# Fitting a minibinder to an AraC effector-binding domain

This site poses a problem of mixed chemistry: nonpolar side chains lie among charged groups and loops with exposed backbone. Covering the nonpolar surface can favor binding, but polar groups buried along the way need partners to replace the water they lose. The target is an AraC effector-binding domain-containing protein from Betaproteobacteria, and the binder is an 87-residue helical miniprotein. All structures and binding outcomes here are computed, and none has been measured.

Target sequence: MEIQQTDVTPVIFTSKQLCLRDIGVFAAEQTPLLFAEIARHQLGINGPCIFVYYQVPQDAQSLFTLDICIPVSHPDAYAGDFACKTLAPIVCAVRHYQGPLTDLFNVGYAPLITEIQQSGRAFSGESREIYHLWESPESNNNQIEIQFGLIPN

Starting binder: MSKIEEFLENAEEIIKGMPEENRERAEELIEDFKEVYEKHGGENSDEAIEGLDFLLRQLSQAAESGDEEKFNRVMTLARLLIYAIIR

Computed backbone of the complex, before any changes:
């Protein structure tokens, strides 16, 4: 099981409390707005897109908070309609997933969750998806890094 | 001329200015955007065009500098704009 500590990451973001079935609609609505805002305010892109989950989804009806984050170089002068913040470092268990979106849970998340449970480590409640490569939801080439937050020892 | 037509003309010109090895992936991106725009155009389409124009210029800068890692990262962001997590 791979364990990492993440870096401090300034981001522009949008946040919503939603359920699993609403993620796609929310992302499709918000990503054009975020990139237009980055362009309008010259924020400077500084890394891959990050989805931050503040309550790991339990089932299709459970509500959780999702932040869609884009790392930026120049957050301090931002005065537009979105918000900037700094993602704090987390200690996390990491799994790299390659494949279509439909297999993300069974091939990406489930094996990682099983490893964490067998290790006896405790979840912090925060998880992240780092989109290293994205072609389309159906692509076998997508590369998503799953980061499950752990309570430090 | 409509915003989409103006964007597509500008995109064609930007892509022609890229090194040959980068053009096919950039052309595919624009073709995929056209398909999505035709099926789902309307809400936030002006923002999508503005964001994609910005990202395409970032792709061109990365291609000109030979920065393959930056080119791939910006391509991923552009494809997230086009194909967010929904179909």
């Amino acid at each position: 099981m791979e364990i990492q500590q993440t870096d401090v990451t300034p981001v522009i973001f949008t946040s919503k409390q939603l359920c699993l079935r609403d993620i796609g609609v929310f992302a499709a609505e918000q990503t054009p707005l975020l990139f237009a805002e980055i362009a309008r305010h010259q924020l400077g892109i500084n890394g891959p897109c990050i989805f931050v989950y503040y309550q790991v989804p339990q089932d299709a009806q459970s509500l959780f908070t999702l932040d869609i984050c884009i790392p930026v170089s120049h957050p301090d002068a931002y005065a537009g309609d979105f918000a900037c913040k700094t993602l704090a470092p987390i200690v996390c268990a990491v799994r790299h997933y390659q494949g279509p979106l439909t297999d993300l849970f069974n091939v990406g998340y489930a094996p990682l969750i099983t490893e964490i449970q067998q290790s006896g480590r405790a979840f912090s409640g925060e998880s992240r998806e780092i989109y290293h490569l994205w072609e389309s939801p159906e692509s076998n080439n997508n590369q998503i890094e799953i980061q499950f937050g752990l309570i430090p020892n | 001329m409509s915003k989409i037509e103006e964007f597509l003309e500008n995109a064609e010109e930007i892509i022609k200015g890229m090194p040959e090895e980068n053009r096919e992936r950039a052309e595919e991106l624009i073709e995929d955007f056209k398909e999505v725009y035709e099926k789902h155009g309307g809400e936030n389409s002006d923002e999508a065009i503005e964001g994609l124009d910005f990202l395409l210029r970032q792709l061109s800068q990365a291609a000109e500098s030979g920065d393959e890692e930056k080119f791939n990262r910006v391509m991923t962001l552009a494809r997230l704009l086009i194909y967010a997590i929904i179909r």

The binder meets the target mainly through helices 3 and 4. Each candidate applies one or more swaps to the best design so far and is compared with it. Swaps always name binder residues.

## The rim and the end of helix 4

How does Glu50Ala/Arg73Lys/Tyr83Trp/Arg87Ala change affinity for the target? It probably lowers it greatly, by the prediction. Ala50 gives up the salt bridge to target Arg40, and Lys73 no longer reaches target Gly47. Trp83 moves a backbone hydrogen bond from target Trp134 to Glu135, while Ala87 settles against target Gly24. The lost charge pair is a plausible cost, but no swap is tested alone.

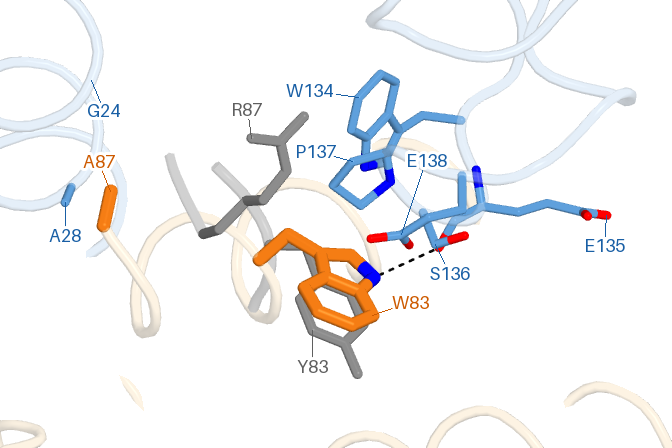
Tyr83Trp and Arg87Ala near target Gly24, Trp134, Glu135 and Pro137, with old side chains gray, new ones orange and target residues blue. In every panel, a dashed line is a polar contact in that particular model; the text goes by what most predictions agree on, which may be fewer bonds.

Would Glu43Leu/Ala48Tyr/Gly51Tyr/Tyr83Phe be a step backward for this binder? Yes, predicted binding worsens sharply, and the model cannot place the binder reliably. Ala48 and Gly51 are tiny residues facing the target helix around Pro32 and Phe35, so tyrosines may not fit. That could outweigh any benefit from removing Glu43, whose charge lies near that of target Glu29.

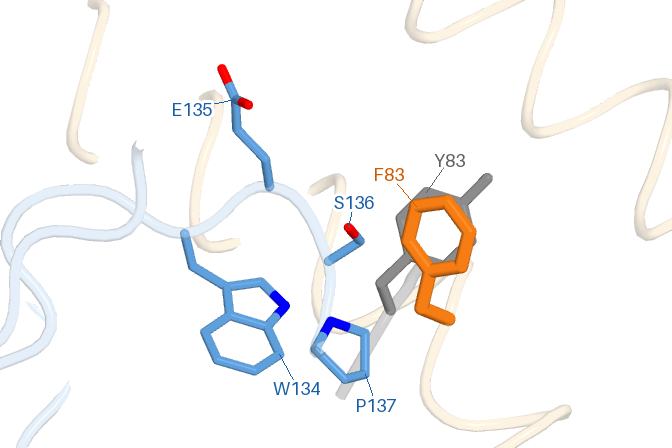
Tyr83Phe beside target Trp134, Glu135, Ser136 and Pro137.

Could Ala84Phe cost the binder some of its grip on the target? No, the modelled grip tightens. Alanine meets only target Ala27, whereas the ring also reaches Thr31 and Phe51, and binder Leu81 now touches target Thr31 too. Filling spare nonpolar space apparently more than repays the loss of binder Arg79's hydrogen bond to the target Glu135 backbone. This becomes the best design so far.

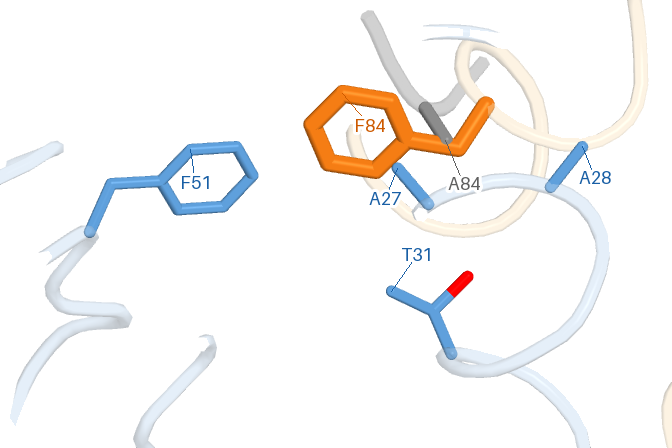
Ala84Phe among target Ala27, Ala28, Thr31 and Phe51.

## The surface around target Phe35 and Trp134

Is Asn44Gln/Leu55Val/Arg73Leu/Leu77Val harmful or helpful? Very harmful, according to the prediction, which yields no dependable complex. Both replaced leucines rest against target Phe35, and valine has a shorter reach. Asn44's hydrogen bond to the target Glu29 backbone and Arg73's contact with target Gly47 are also at stake, so the cause cannot be singled out.

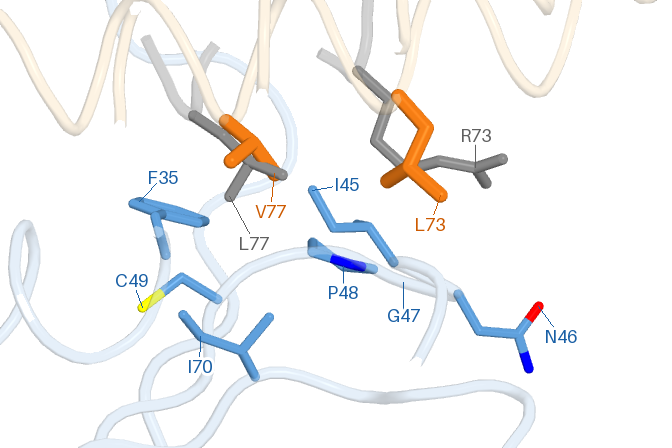
Leu77Val and Arg73Leu near target Phe35, Ile45, Gly47 and Cys49.

In the computational model, does Arg79Met tighten or loosen the complex with the target? It loosens the complex. Methionine keeps the contact with target Trp134 and adds one with Glu135, so the contacts do not explain the decline. Arginine's positive charge may be useful near that glutamate even without a salt bridge.

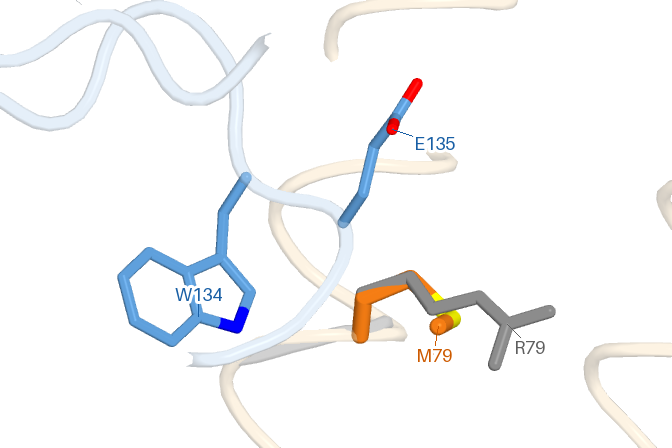
Arg79Met beside target Trp134 and Glu135.

How does Glu47Met/Leu55Met/Leu81Asn/Arg87Phe change affinity for the target? Predicted affinity falls steeply, and the binder's position becomes uncertain. Leu81 covers target Thr31, Pro32 and Phe35, a largely nonpolar patch that may suit an amide poorly. Glu47, Leu55 and Arg87 also touch the target, so any of the swaps could contribute.

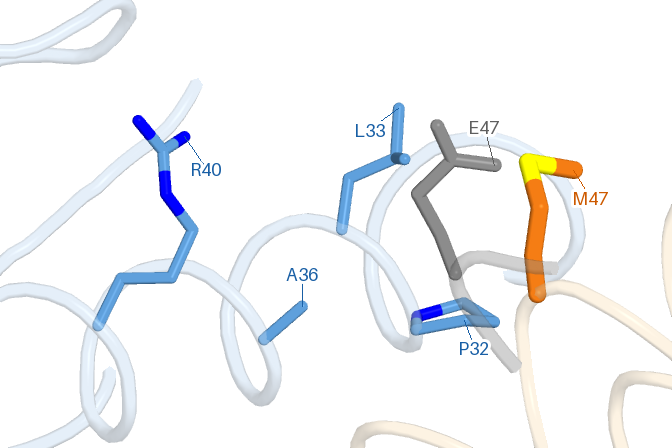
Glu47Met near target Pro32, Leu33, Ala36 and Arg40.

Would Leu77Asn be a step backward for this binder? Yes, computed binding becomes far worse. Leucine spans target Phe35, Ile45 and Cys49, while asparagine keeps only Phe35. Binder Asn44, Ala48 and Arg73 lose contacts as well. In this setting the amide finds no hydrogen-bond partner on the target, and it probably pays for burial with little in return.

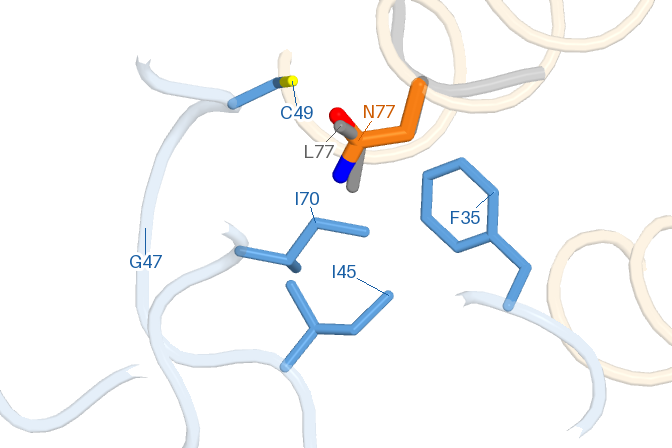
Leu77Asn among target Phe35, Ile45, Gly47 and Cys49.

## Helix 1 and the contact faces of helices 3 and 4

Could Glu12Lys cost the binder some of its grip on the target? No, the predicted grip stays about as before. Neither side chain makes a lasting target contact from this spot on helix 1, which likely explains why reversing the charge matters so little. The swap is not kept, and the Ala84Phe design remains the best design so far.

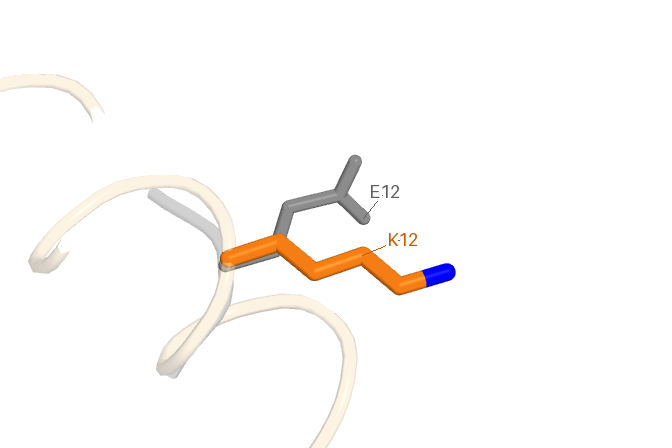
Glu12Lys, with no target residue close enough to draw.

Is Glu50Asp/Leu80Ile/Leu81Ala/Arg87Gln harmful or helpful? Strongly harmful, the model suggests. The shorter Asp50 loses the salt bridge to target Arg40, and Gln87 leaves target Val25 and Ala28. Binder Asn44 also loses its hydrogen bond. Ile80 actually gains neighbors, target Thr31 and Cys49, and Ala81 keeps leucine's partners, but touching the same residues need not mean filling the space as well.

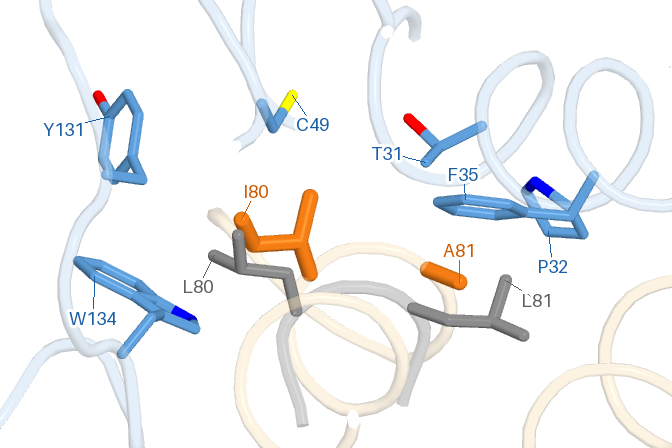
Leu80Ile and Leu81Ala against target Thr31, Pro32, Phe35, Cys49, Tyr131 and Trp134.

In the computational model, does Glu47Lys/Ala48Ser/Arg79Met/Arg87Tyr tighten or loosen the complex with the target? It loosens the complex considerably. Lys47 retains target Leu33 but loses Pro32 and Ala36, and its positive charge may be unwelcome near target Arg40. Ser48 only grazes target Pro32, Tyr87 shifts to target Gly24, and binder Asn44 loses its hold. Arg79Met, already unfavorable alone, may add to the damage.

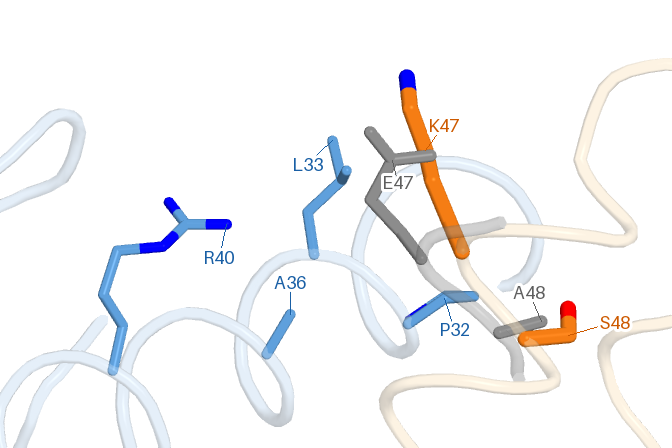
Glu47Lys and Ala48Ser near target Pro32, Leu33, Ala36 and Arg40.

How does Asn44Met/Arg73Met/Leu81Asp/Arg87Lys change affinity for the target? The prediction is that it lowers it. Met44 gives up the hydrogen bond to target Glu29, and Asp81 keeps Phe35 but loses Thr31 and Pro32 on the target. Lys87 makes only glancing contact. Met73 gains target Ile45, but that probably cannot offset these losses and a carboxylate placed against nonpolar surface.

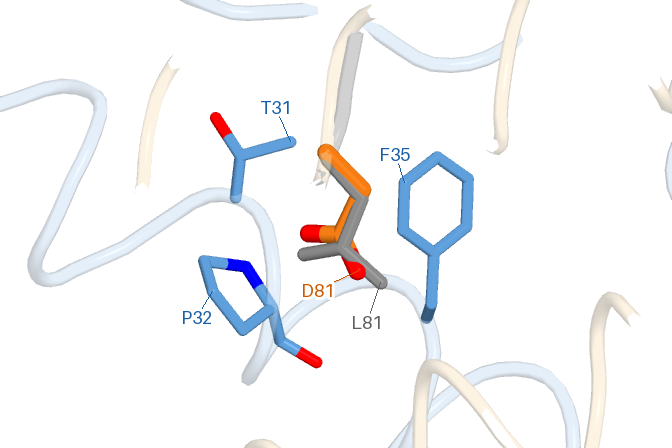
Leu81Asp beside target Thr31, Pro32 and Phe35.

Would Leu80Ile be a step backward for this binder? Yes, a large one in predicted binding. Isoleucine still meets target Tyr131 and Trp134 and adds Cys49, but binder Leu81 and Phe84 both lose target Thr31, with Phe84 picking up Ala28. Isoleucine branches closer to the backbone than leucine does, which may change how helix 4 sits despite their equal size.

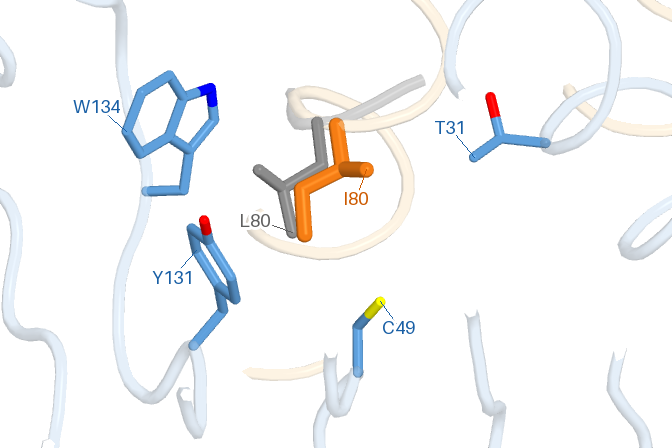
Leu80Ile among target Thr31, Cys49, Tyr131 and Trp134.

Could Glu47Ser cost the binder some of its grip on the target? Yes, the modelled grip loosens. Serine still touches target Pro32 and Leu33 but falls short of Ala36, and binder Asn44 and Leu81 each lose a contact. Glutamate's length, and perhaps its charge near target Arg40, seems to help seat this end of helix 3.

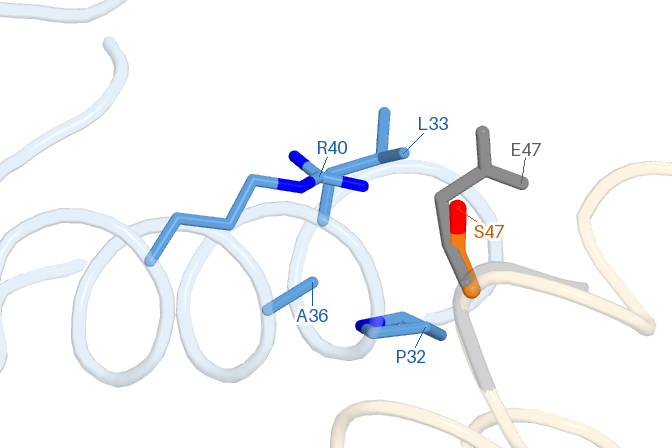
Glu47Ser near target Pro32, Leu33, Ala36 and Arg40.

## The target's loops and the helix between them

Is Leu52Met/Tyr83Phe harmful or helpful? Helpful, by the prediction. Phe83 keeps tyrosine's contacts with target Trp134 and Pro137 and adds Leu101, a nonpolar setting that may suit a ring without a hydroxyl. Position 52 has no persistent target contact before or after, but it could act through the binder's fold, so the credit stays shared. Both swaps join Ala84Phe in the best design so far.

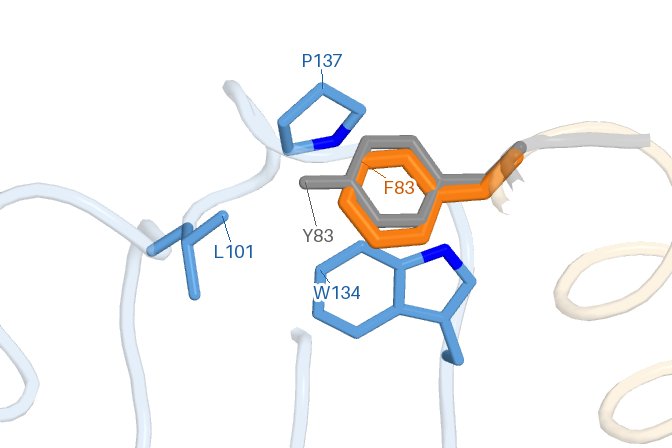
Tyr83Phe among target Leu101, Trp134 and Pro137.

In the computational model, does Leu77Phe/Arg79Leu tighten or loosen the complex with the target? It loosens the complex markedly. Phe77 adds target Gly47, Pro48 and Ile70 to leucine's partners, and Leu79 keeps target Trp134 and Glu135. However, a salt bridge that binder Glu47 makes to target Arg40 in the best design so far disappears. The bulky ring may displace the binder, and losing arginine's charge may also hurt.

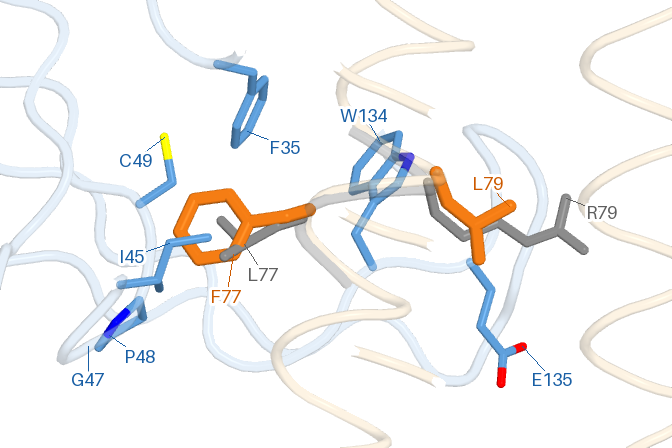
Leu77Phe and Arg79Leu near target Phe35, Ile45, Gly47, Cys49, Trp134 and Glu135.

How does Glu47Ala change affinity for the target? Predicted affinity drops. Like serine, alanine keeps target Pro32 and Leu33 but cannot reach Ala36, and here the salt bridge to Arg40 goes too. Together, these single swaps suggest that a short, neutral side chain does only part of glutamate's job.

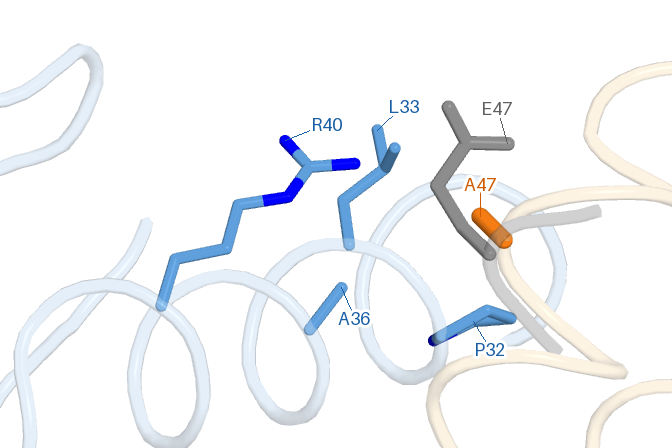
Glu47Ala near target Pro32, Leu33, Ala36 and Arg40.

Would Glu47Gln/Leu81Val be a step backward for this binder? Yes, expected binding deteriorates badly. Gln47 has glutamate's length without its charge, and it loses the salt bridge and retains only target Leu33. Val81 keeps only target Phe35, and binder Asn44 lets go of target Glu29 and Leu33. Both new residues leave target Pro32, so either or both may be responsible.

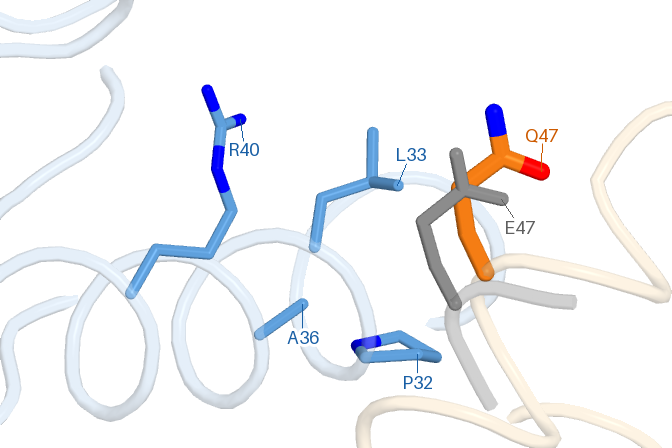
Glu47Gln near target Pro32, Leu33, Ala36 and Arg40.

Could Leu80Ala cost the binder some of its grip on the target? Yes, the predicted grip weakens drastically, and no reliable arrangement emerges. A methyl group probably leaves a gap where leucine lies against target Tyr131 and Trp134. Taken with the isoleucine result, this suggests that both size and shape matter here.

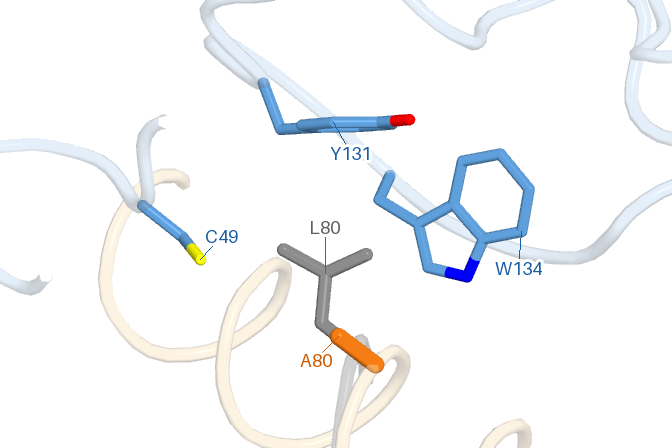
Leu80Ala beside target Cys49, Tyr131 and Trp134.

Is Phe54Tyr/Ser65Asp/Arg73Thr/Leu77Asn harmful or helpful? Helpful, according to the model. Tyr54 keeps target Ile38 and Ala39, trades Ile45 for Gln42 and Gly44, and hydrogen-bonds to the Gly44 backbone. Asn77 again gives up target Ile45 and Cys49 while keeping Phe35, but now hydrogen-bonds to the target Gly47 backbone. Thr73 maintains the contact with that glycine, and Asp65 stays clear of the target.

Binder Leu55 and Gln58 take over target Ile45, the latter with a hydrogen bond to its backbone, although binder Ala48 loses its contact with target Pro32. Leu77Asn was very unfavorable alone, so its surroundings evidently matter. The smaller Thr73 or the new hydroxyl may let the target loop settle where the amide can pair with it, but neither is tested separately. All four swaps are kept.

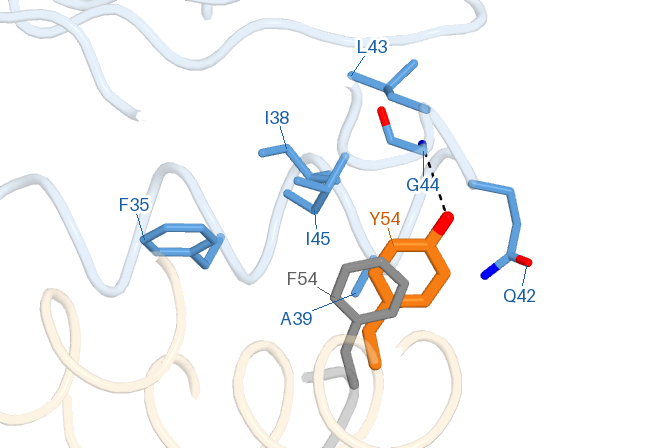
Phe54Tyr near target Ile38, Ala39, Gln42, Gly44 and Ile45.

## The whole interface

The best design overall carries Leu52Met/Phe54Tyr/Ser65Asp/Arg73Thr/Leu77Asn/Tyr83Phe/Ala84Phe. It is predicted to bind far better than the starting binder, and its interface is modelled with confidence.

Final binder: MSKIEEFLENAEEIIKGMPEENRERAEELIEDFKEVYEKHGGENSDEAIEGMDYLLRQLSQAAEDGDEEKFNTVMTNARLLIFFIIR

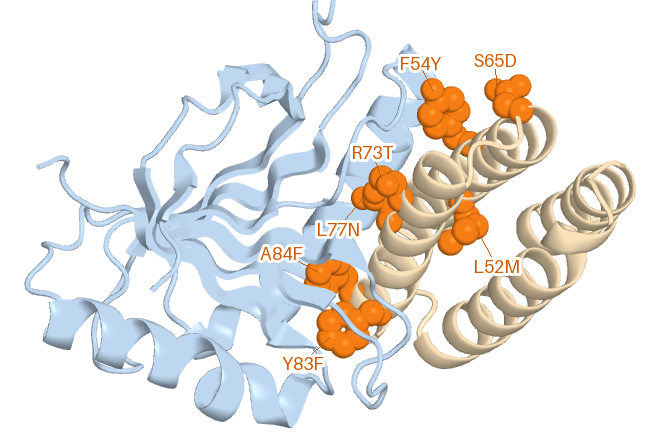
The final complex, with the target pale blue, the binder pale orange and side chains that differ from the start shown as orange spheres.

The predictions favor a closely fitted nonpolar center on helix 4. Binder position 84 benefits from phenylalanine reaching target Thr31 and Phe51, and position 80 prefers leucine against target Tyr131 and Trp134. Leu81 over target Pro32 and Phe35 and Phe83 beside target Leu101 complete this surface, though their support comes from combined swaps.

Around that center, the predictions favor polar groups with suitable partners. These include binder Glu47 and Glu50 paired with target Arg40, Arg79 near target Glu135, and Asn44 bonded to the target Glu29 backbone. The target loop from Gly44 to Gly47 offers backbone hydrogen bonds to binder Tyr54, Gln58 and Asn77, an arrangement supported only as a set that includes Thr73.

The predictions argue against shortening Glu47, replacing Leu80 with isoleucine or alanine, and introducing Asn77 without a hydrogen-bond partner. More tentatively, they disfavor small or polar residues at binder position 81, uncharged ones at 79, and bulky rings at 48, 51 and 77.